The target is a bacterial YdhG-like domain-containing protein, possibly a single domain of it. Its binding site combines strands, loops and a helical segment, and presents both aromatic and polar side chains.

Target sequence: MQSKATTVDQYLASLPEDRRAALSAVRAVILKNLDGNYEEGMQYGMIGYYVPHSVFPAGYHVDPKQPLPFASLASQKNHMAVYLMCVYGQSEQEQWFREAWAKTGKKLDMGKSCVRFKKLEDVALDVIGEAIRRTPAKKYIAHYTSAIRSPEKKKAPGAAKSKPAAKSKPAAKSKPAAKSKPAAKKRV

Starting design, a 66-residue minibinder: QGKKPDKQYLWLLIVMLDVVKDTEVEEAEAALRMFEDLMRKGGVEDYSKVKSMHKEAVSIVRRKQQ

Computed backbone of the complex, before any changes:
């Protein structure tokens, strides 16, 4: 049985030269922009960037023995990939990321969870670096903690917006005579 | 139907599905096992989106084993 790489250097050394060179360049950009409270190491079989238990003792709520994941970098069969939690599931950050990448003139091959690339020249390195730099560990922990505390707050906003218009106009405007009573009772 | 996973749960499940798609059979099998462990630990295996992703991952691994 072949053992898995246990260090980032072992992982990189196992790759063909072209893959190793491209991933090393992306790794350098990530490390340059990575807040000091993150760590690099092997996580889930990939190069991982995470908030260690020493900084966030609760760890990852999905699997608390694992430190809180933030990003990953890997060589896959047909491409290389950068997995970015700081972009996923945050519509404002994702929109910024897509716009910033478009401004470079480079094609963005973005899946549900990752940016895919086959050659280093296809990568908007400065955009990846900026996405990492914008998300220091303290900010990420605060966002993460808020998100797992209120999972349903994403359910309501879009659908509920079309309803308030029907409610707000007729009742408030047509009842000036009921001022002494309606505000408190209408809410109930 | 079933418990809906939060975004952080979905992200890791989606990462594992992408790894299943994008790796050789041995790594794809390991990624499928991790997907299955994570979905069960969170009790989200009955949520329709998770079931669909799991079915897709299983199908992909079976094809790679041929």
């Amino acid at each position: 049985m072949q053992s898995k790489a246990t260090t980032v250097d072992q992982y990189l050394a196992s790759l063909p030269e072209d893959r190793r060179a491209a991933l090393s360049a992306v790794r350098a950009v990530i490390l340059k922009n990575l807040d000091g409270n993150y760590e690099e190491g092997m996580q889930y079989g990939m190069i991982g960037y995470y908030v260690p238990h020493s900084v966030f003792p609760a760890g990852y709520h999905v699997d608390p023995k694992q430190p809180l994941p933030f990003a990953s970098l890997a060589s896959q069969k047909n491409h290389m990939a950068v997995y970015l939690m700081c972009v996923y599931g945050q519509s404002e950050q994702e929109q910024w990321f897509r716009e910033a990448w478009a401004k470079t003139g480079k094609k963005l091959d973005m899946g549900k969870s990752c940016v895919r690339f086959k050659k280093l020249e296809d990568v908007a390195l400065d955009v990846i670096g900026e996405a990492i730099r914008r998300t220091p560990a303290k900010k990420y922990i605060a966002h993460y903690t808020s998100a797992i505390r209120s999972p349903e707050k994403k359910k309501a906003p879009g659908a509920a917006k079309s309803k308030p218009a029907a409610k707000s106009k007729p009742a408030a405007k047509s009842k000036p005579a009921a001022k002494s009573k309606p505000a408190a009772k209408k809410r109930v | 139907q079933g418990k809906k996973p939060d975004k952080q749960y979905l992200w890791l499940l989606i990462v594992m599905l992408d790894v299943v798609k994008d790796t050789e059979v041995e790594e794809a099998e390991a990624a499928l096992r991790m997907f299955e462990d994570l979905m069960r630990k969170g009790g989200v295996e009955d949520y329709s989106k998770v079931k669909s992703m799991h079915k897709e991952a299983v199908s992909i691994v079976r094809r790679k084993q041929q």

All structures and outcomes here are a model's predictions, plausible but untested by experiment. Each round compares one change with the parent, the best design up to that point.

## Round 1: K7P

What does proline do in the binder's first helix? K7P ranks far lower than the parent. Lys7 rests against target Gly89 and hydrogen-bonds to its backbone, whereas the variant has no reliable placement. Proline cannot donate that bond and may also distort the helix.

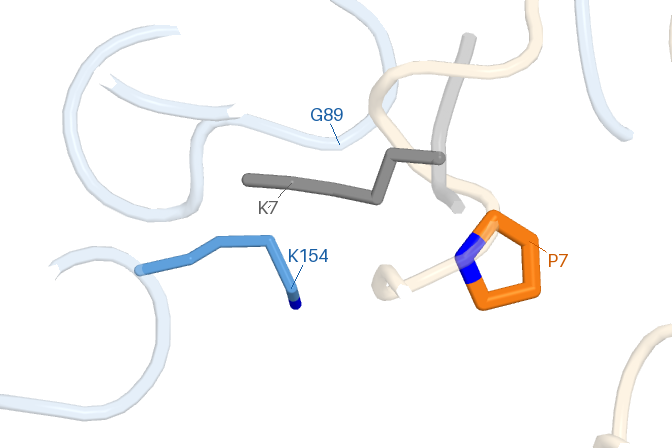
K7P near target Gly89 and Lys154, with the old side chain gray, the new one orange and target residues blue. These views use one predicted model apiece and draw its polar contacts as dashes; some don't hold up in repeat predictions, and the text doesn't count them.

## Round 2: D6G

How about glycine in the preceding loop? D6G scores far below the parent. Binder Asp6 hydrogen-bonds to target His61, and without it the complex becomes uncertain. The lost bond and added backbone flexibility could both contribute.

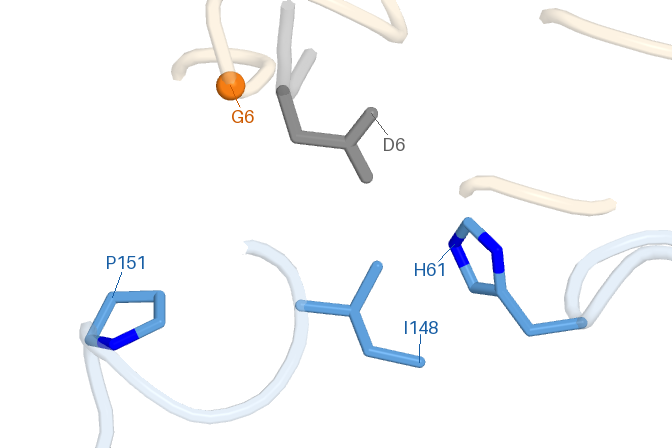
D6G with target His61, Ile148 and Pro151.

## Round 3: W11I

Can one hydrophobic residue stand in for another? W11I is computed to be strongly unfavorable. From the first helix, Trp11 touches target Tyr83, Leu84, Met85, Tyr88 and Ser113. The variant finds no convincing fit, probably because isoleucine cannot cover so broad a surface.

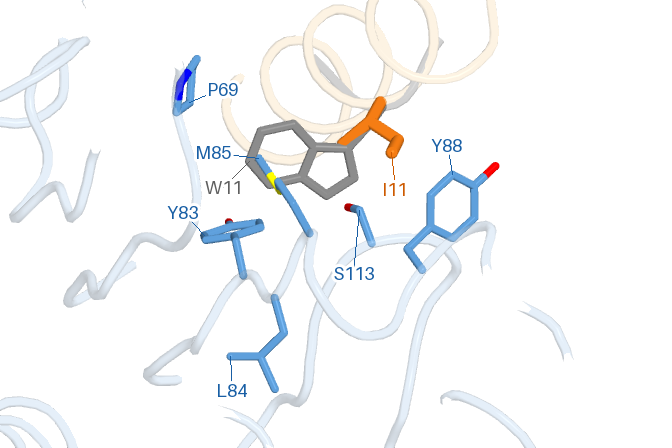
W11I among target Tyr83, Leu84, Met85, Tyr88 and Ser113.

## Round 4: V19W

What if a side chain farther along that helix grows? V19W ranks lower. Val19 only grazes target Met46, Gln76 and Tyr83. Tryptophan lies against target Tyr44 and Gly45, but binder Asp18 loses its hydrogen bond to target Ser113, suggesting that the bulk disturbs the neighboring fit.

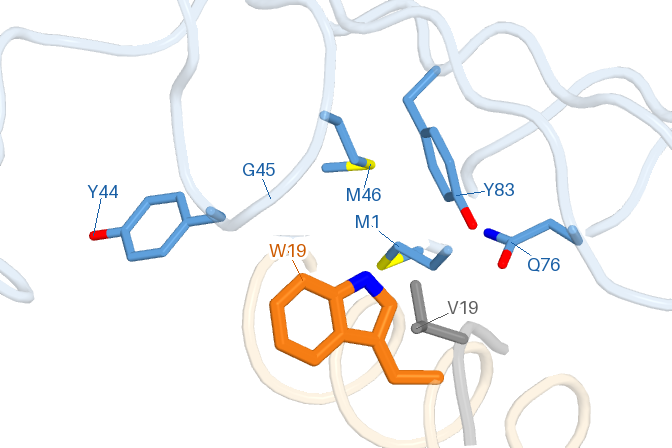
V19W beside target Tyr44, Gly45, Met46, Gln76 and Tyr83.

## Round 5: L12R

Does a charge suit binder position 12? L12R scores far below the parent. Leu12, in the first helix, nestles against target Tyr44 and Tyr60, and with arginine the model cannot settle on a complex. Burying a charge against these rings is probably costly.

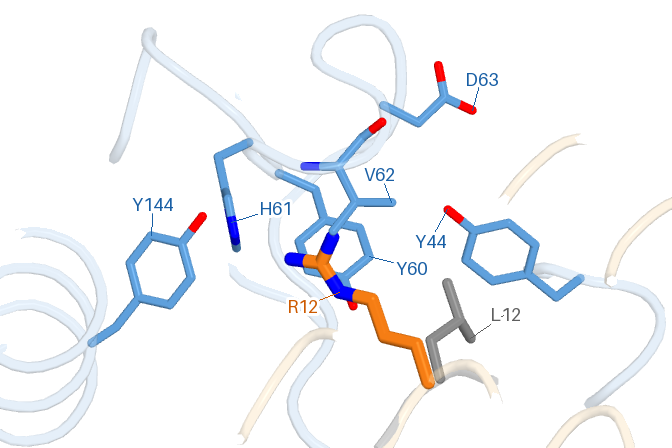
L12R laid onto the parent's pose, near target Tyr44, Tyr60, Val62 and Asp63.

## Round 6: Q8L

And if a polar residue in the first helix turns nonpolar? Q8L ranks higher and becomes the parent. Gln8 contacts target Met85 and Tyr144, and its backbone hydrogen-bonds to target Tyr60. Leu8 gives up that bond but packs against all three, which suggests that this patch prefers a hydrocarbon to an amide.

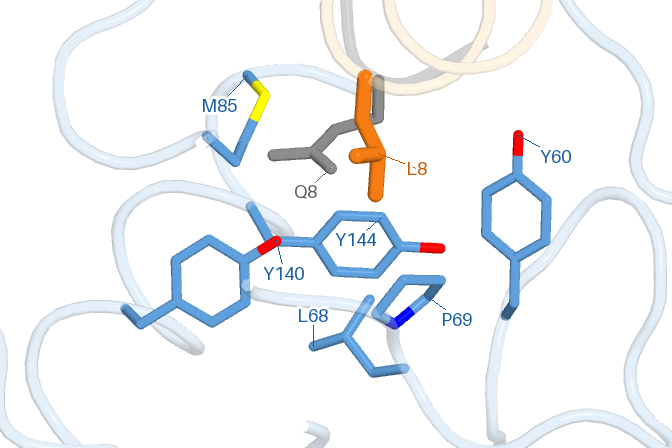
Q8L, with the old binder laid onto the new pose, amid target Tyr60, Leu68, Pro69, Met85 and Tyr144.

## Round 7: D22N

Does the loop after the first helix need its aspartate? D22N is computed to be unfavorable. Asn22 keeps the contacts with target Gln76 and His79 and the backbone pairing with Lys77, but loses the hydrogen bond to His79. Binder Asp18 also shifts its hydrogen bond from target Ser113 to Tyr83 and leans on that ring. Either difference might matter in this parent.

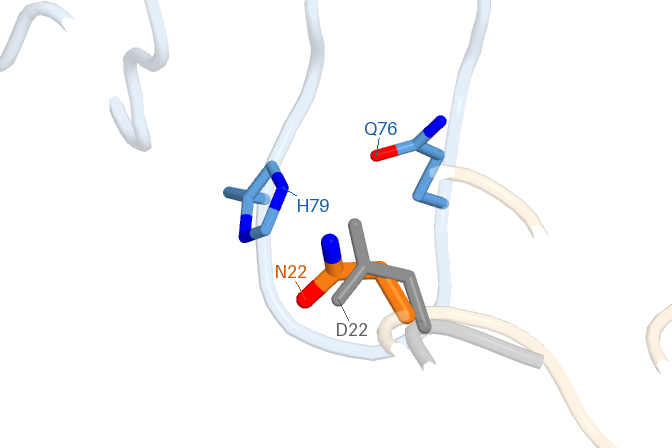
D22N next to target Gln76 and His79.

## Round 8: E27R

What follows from reversing a charge on the second helix? E27R ranks far lower. Glu27 touches target Met1 and Gln2, while the arginine variant cannot be placed with confidence. Those contacts at the chain's tip hardly explain so large a drop.

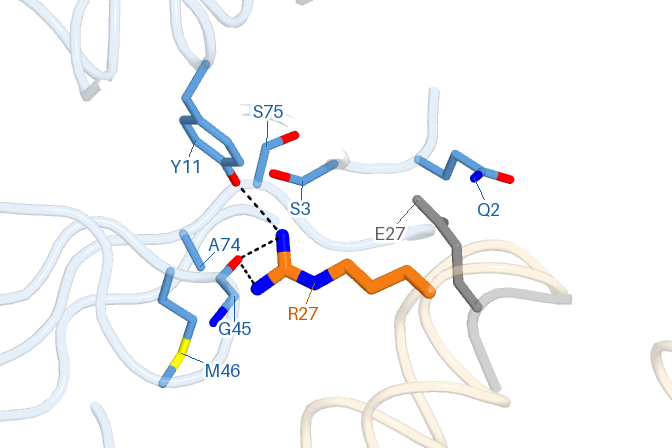
E27R with target Gln2, Ser3, Met46 and Ser75.

## Round 9: E26W

Can the neighboring position take a large ring? E26W is computed to be strongly unfavorable. Binder Glu26 has no lasting contact with the target, yet replacing it leaves the binding arrangement unresolved. The contacts offer no explanation.

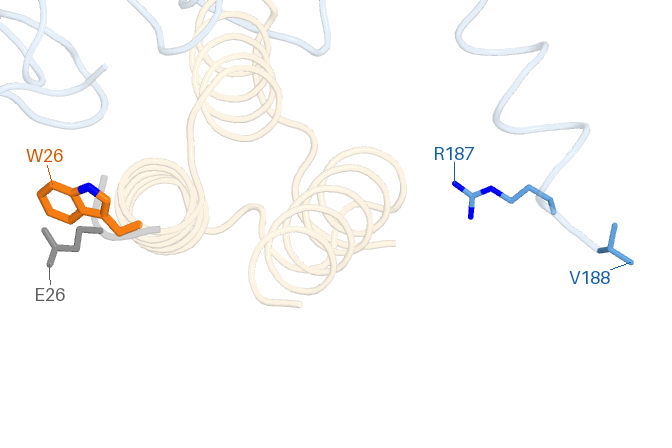
E26W with target Arg187 and Val188.

## Round 10: D18N

How does an amide compare with an acid at position 18 of the first helix? D18N scores far below the parent. Asp18 hydrogen-bonds to target Ser113, and no dependable complex emerges with asparagine. Since the two are similar in size, the charge or the second acceptor oxygen probably matters.

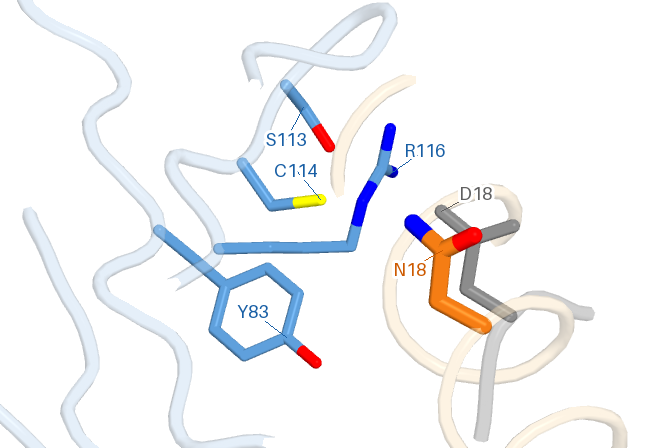
D18N near target Tyr83, Ser113, Cys114 and Arg116.

## Round 11: I14E

What happens when an acid replaces a hydrophobic residue on that helix? I14E ranks far higher and is carried forward with Q8L. Ile14 contacts target Tyr88, Lys112 and Ser113, and Glu14 keeps the first two. Binder Leu10 now reaches target Tyr88, binder Trp11 reaches target Ala71, and binder Asp18 moves its hydrogen bond from target Ser113 to Tyr83. A negative charge plausibly suits the neighborhood of Lys112, although no salt bridge to it appears.

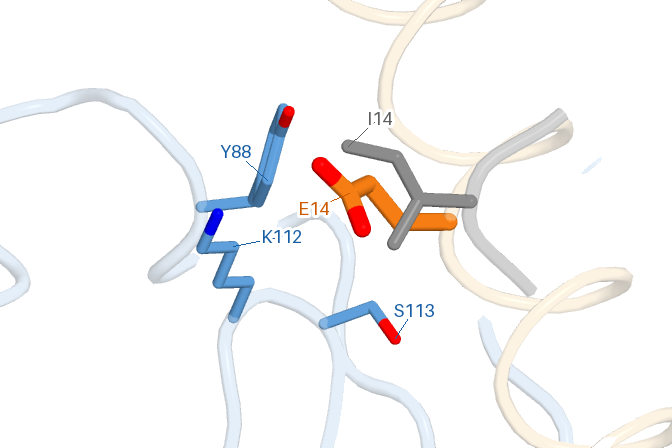
I14E beside target Tyr88, Lys112 and Ser113.

## Round 12: D22N

How does D22N fare once Glu14 is present? It ranks about level with the parent and is not kept. Here binder Asp22 touches target residues Gln76 through His79 and hydrogen-bonds to Asn78 and His79. Asn22 loses those bonds, retaining contact with Gln76 and His79 and the backbone pairing with Lys77. Binder Trp11 also loses a hydrogen bond to the backbone of target Ser113. The contacts do not reveal why these losses cost so little, but a change's effect can evidently depend on its parent.

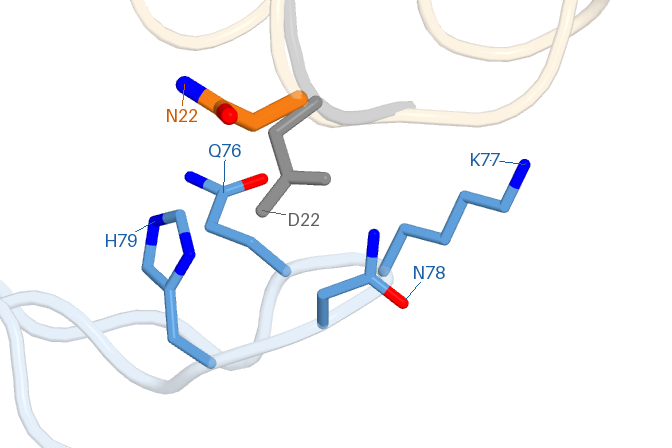
D22N alongside target Gln76, Lys77, Asn78 and His79.

## Round 13: W11N

Could a small polar residue serve at binder position 11? W11N scores far below the parent. Trp11 spans target Ala71, Tyr83, Leu84, Met85, Tyr88 and Ser113, bonding to the backbone of the last. Asparagine, like isoleucine, yields no trustworthy complex, so the large ring itself seems important.

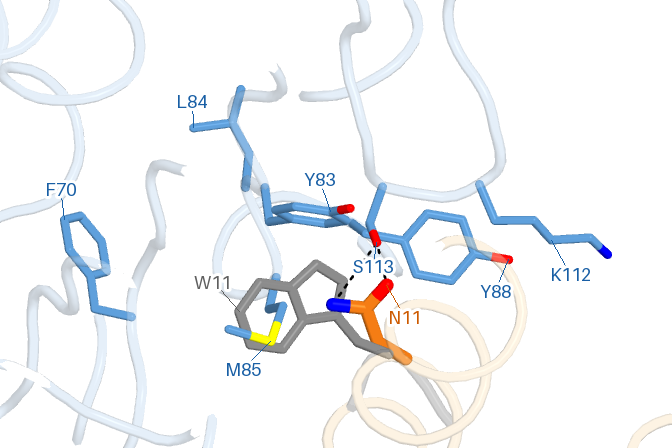
W11N among target Tyr83, Leu84, Met85, Tyr88 and Ser113.

## Round 14: Y9G

What comes of removing a side chain early in the first helix? Y9G is computed to be favorable and joins the parent. Tyr9 leans on target Val62, whereas Gly9 makes a backbone hydrogen bond to target Tyr60. Binder Asp6 gains packing with target His61, and binder Lys7 meets target Met85 and bonds to the backbone of Tyr88. In exchange, binder Leu10 leaves target Tyr88, and binder Trp11 loses its bond to target Ser113. Removing the ring may let this end of the helix settle closer.

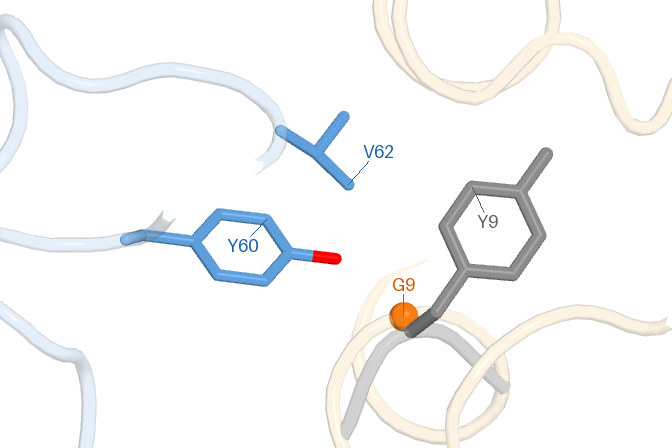
Y9G near target Tyr60 and Val62.

## Round 15: E27K

What does lysine do at binder position 27? E27K scores about the same as the parent, which stays in place. Glu27 now just brushes target Met1 and Gln2, and Lys27 only skims target Ser75. Binder Met16 gains contact with target Tyr44, while binder Glu24 loses its salt bridge to target Lys77. Positive charge alone thus seems unlikely to explain the arginine result, though the parents differ.

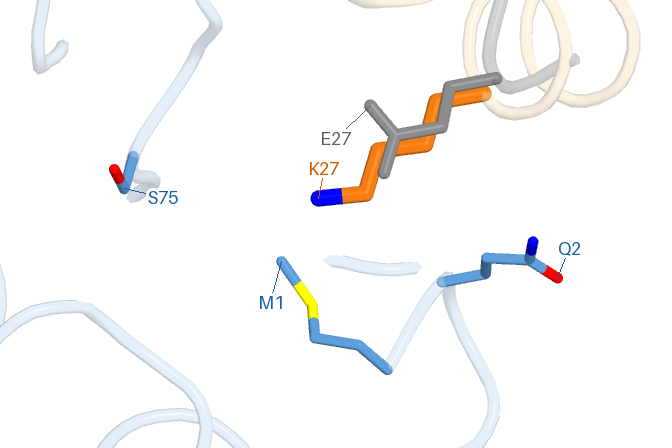
E27K with target Met1, Gln2 and Ser75.

## What the predictions favor

The best design of the series is Q8L+Y9G+I14E, which ranks far higher than the start.

Its sequence: QGKKPDKLGLWLLEVMLDVVKDTEVEEAEAALRMFEDLMRKGGVEDYSKVKSMHKEAVSIVRRKQQ

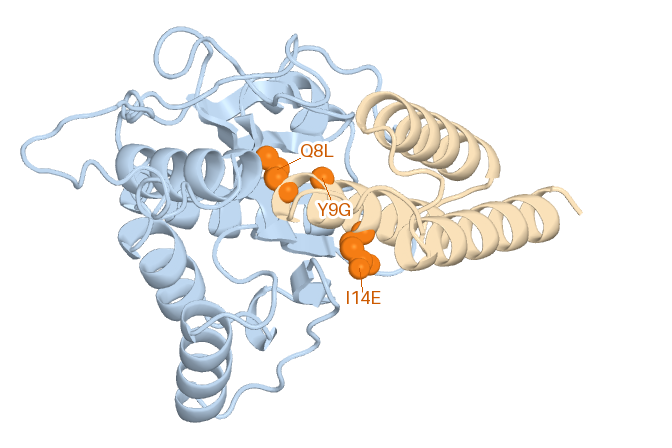
The whole final complex, with the target pale blue, the binder pale orange and side chains that differ from the start as orange spheres.

What, then, does this target want? The predictions favor a first helix with a hydrophobic face: Leu8 against target Tyr60, Met85 and Tyr144, Trp11 across the target surface around Tyr83, Met85 and Tyr88, and Leu12 against target Tyr44, Tyr60 and Pro69. Beside them, glycine is preferred to tyrosine at position 9.

Around that face, they favor charged side chains. Binder Asp6 bonds to target His61, Lys7 bonds to the backbone of target Tyr88, and Glu14 lies against target Lys112. Binder Asp18 bonds to target Tyr83 and forms a salt bridge with target Arg116. Binder Asp22 engages the target loop around His79, although its advantage over asparagine depends on the parent.

The predictions disfavor shrinking binder Trp11, neutralizing Asp18, and introducing glycine at 6, proline at 7, arginine at 12 or 27, or tryptophan at 19 or 26.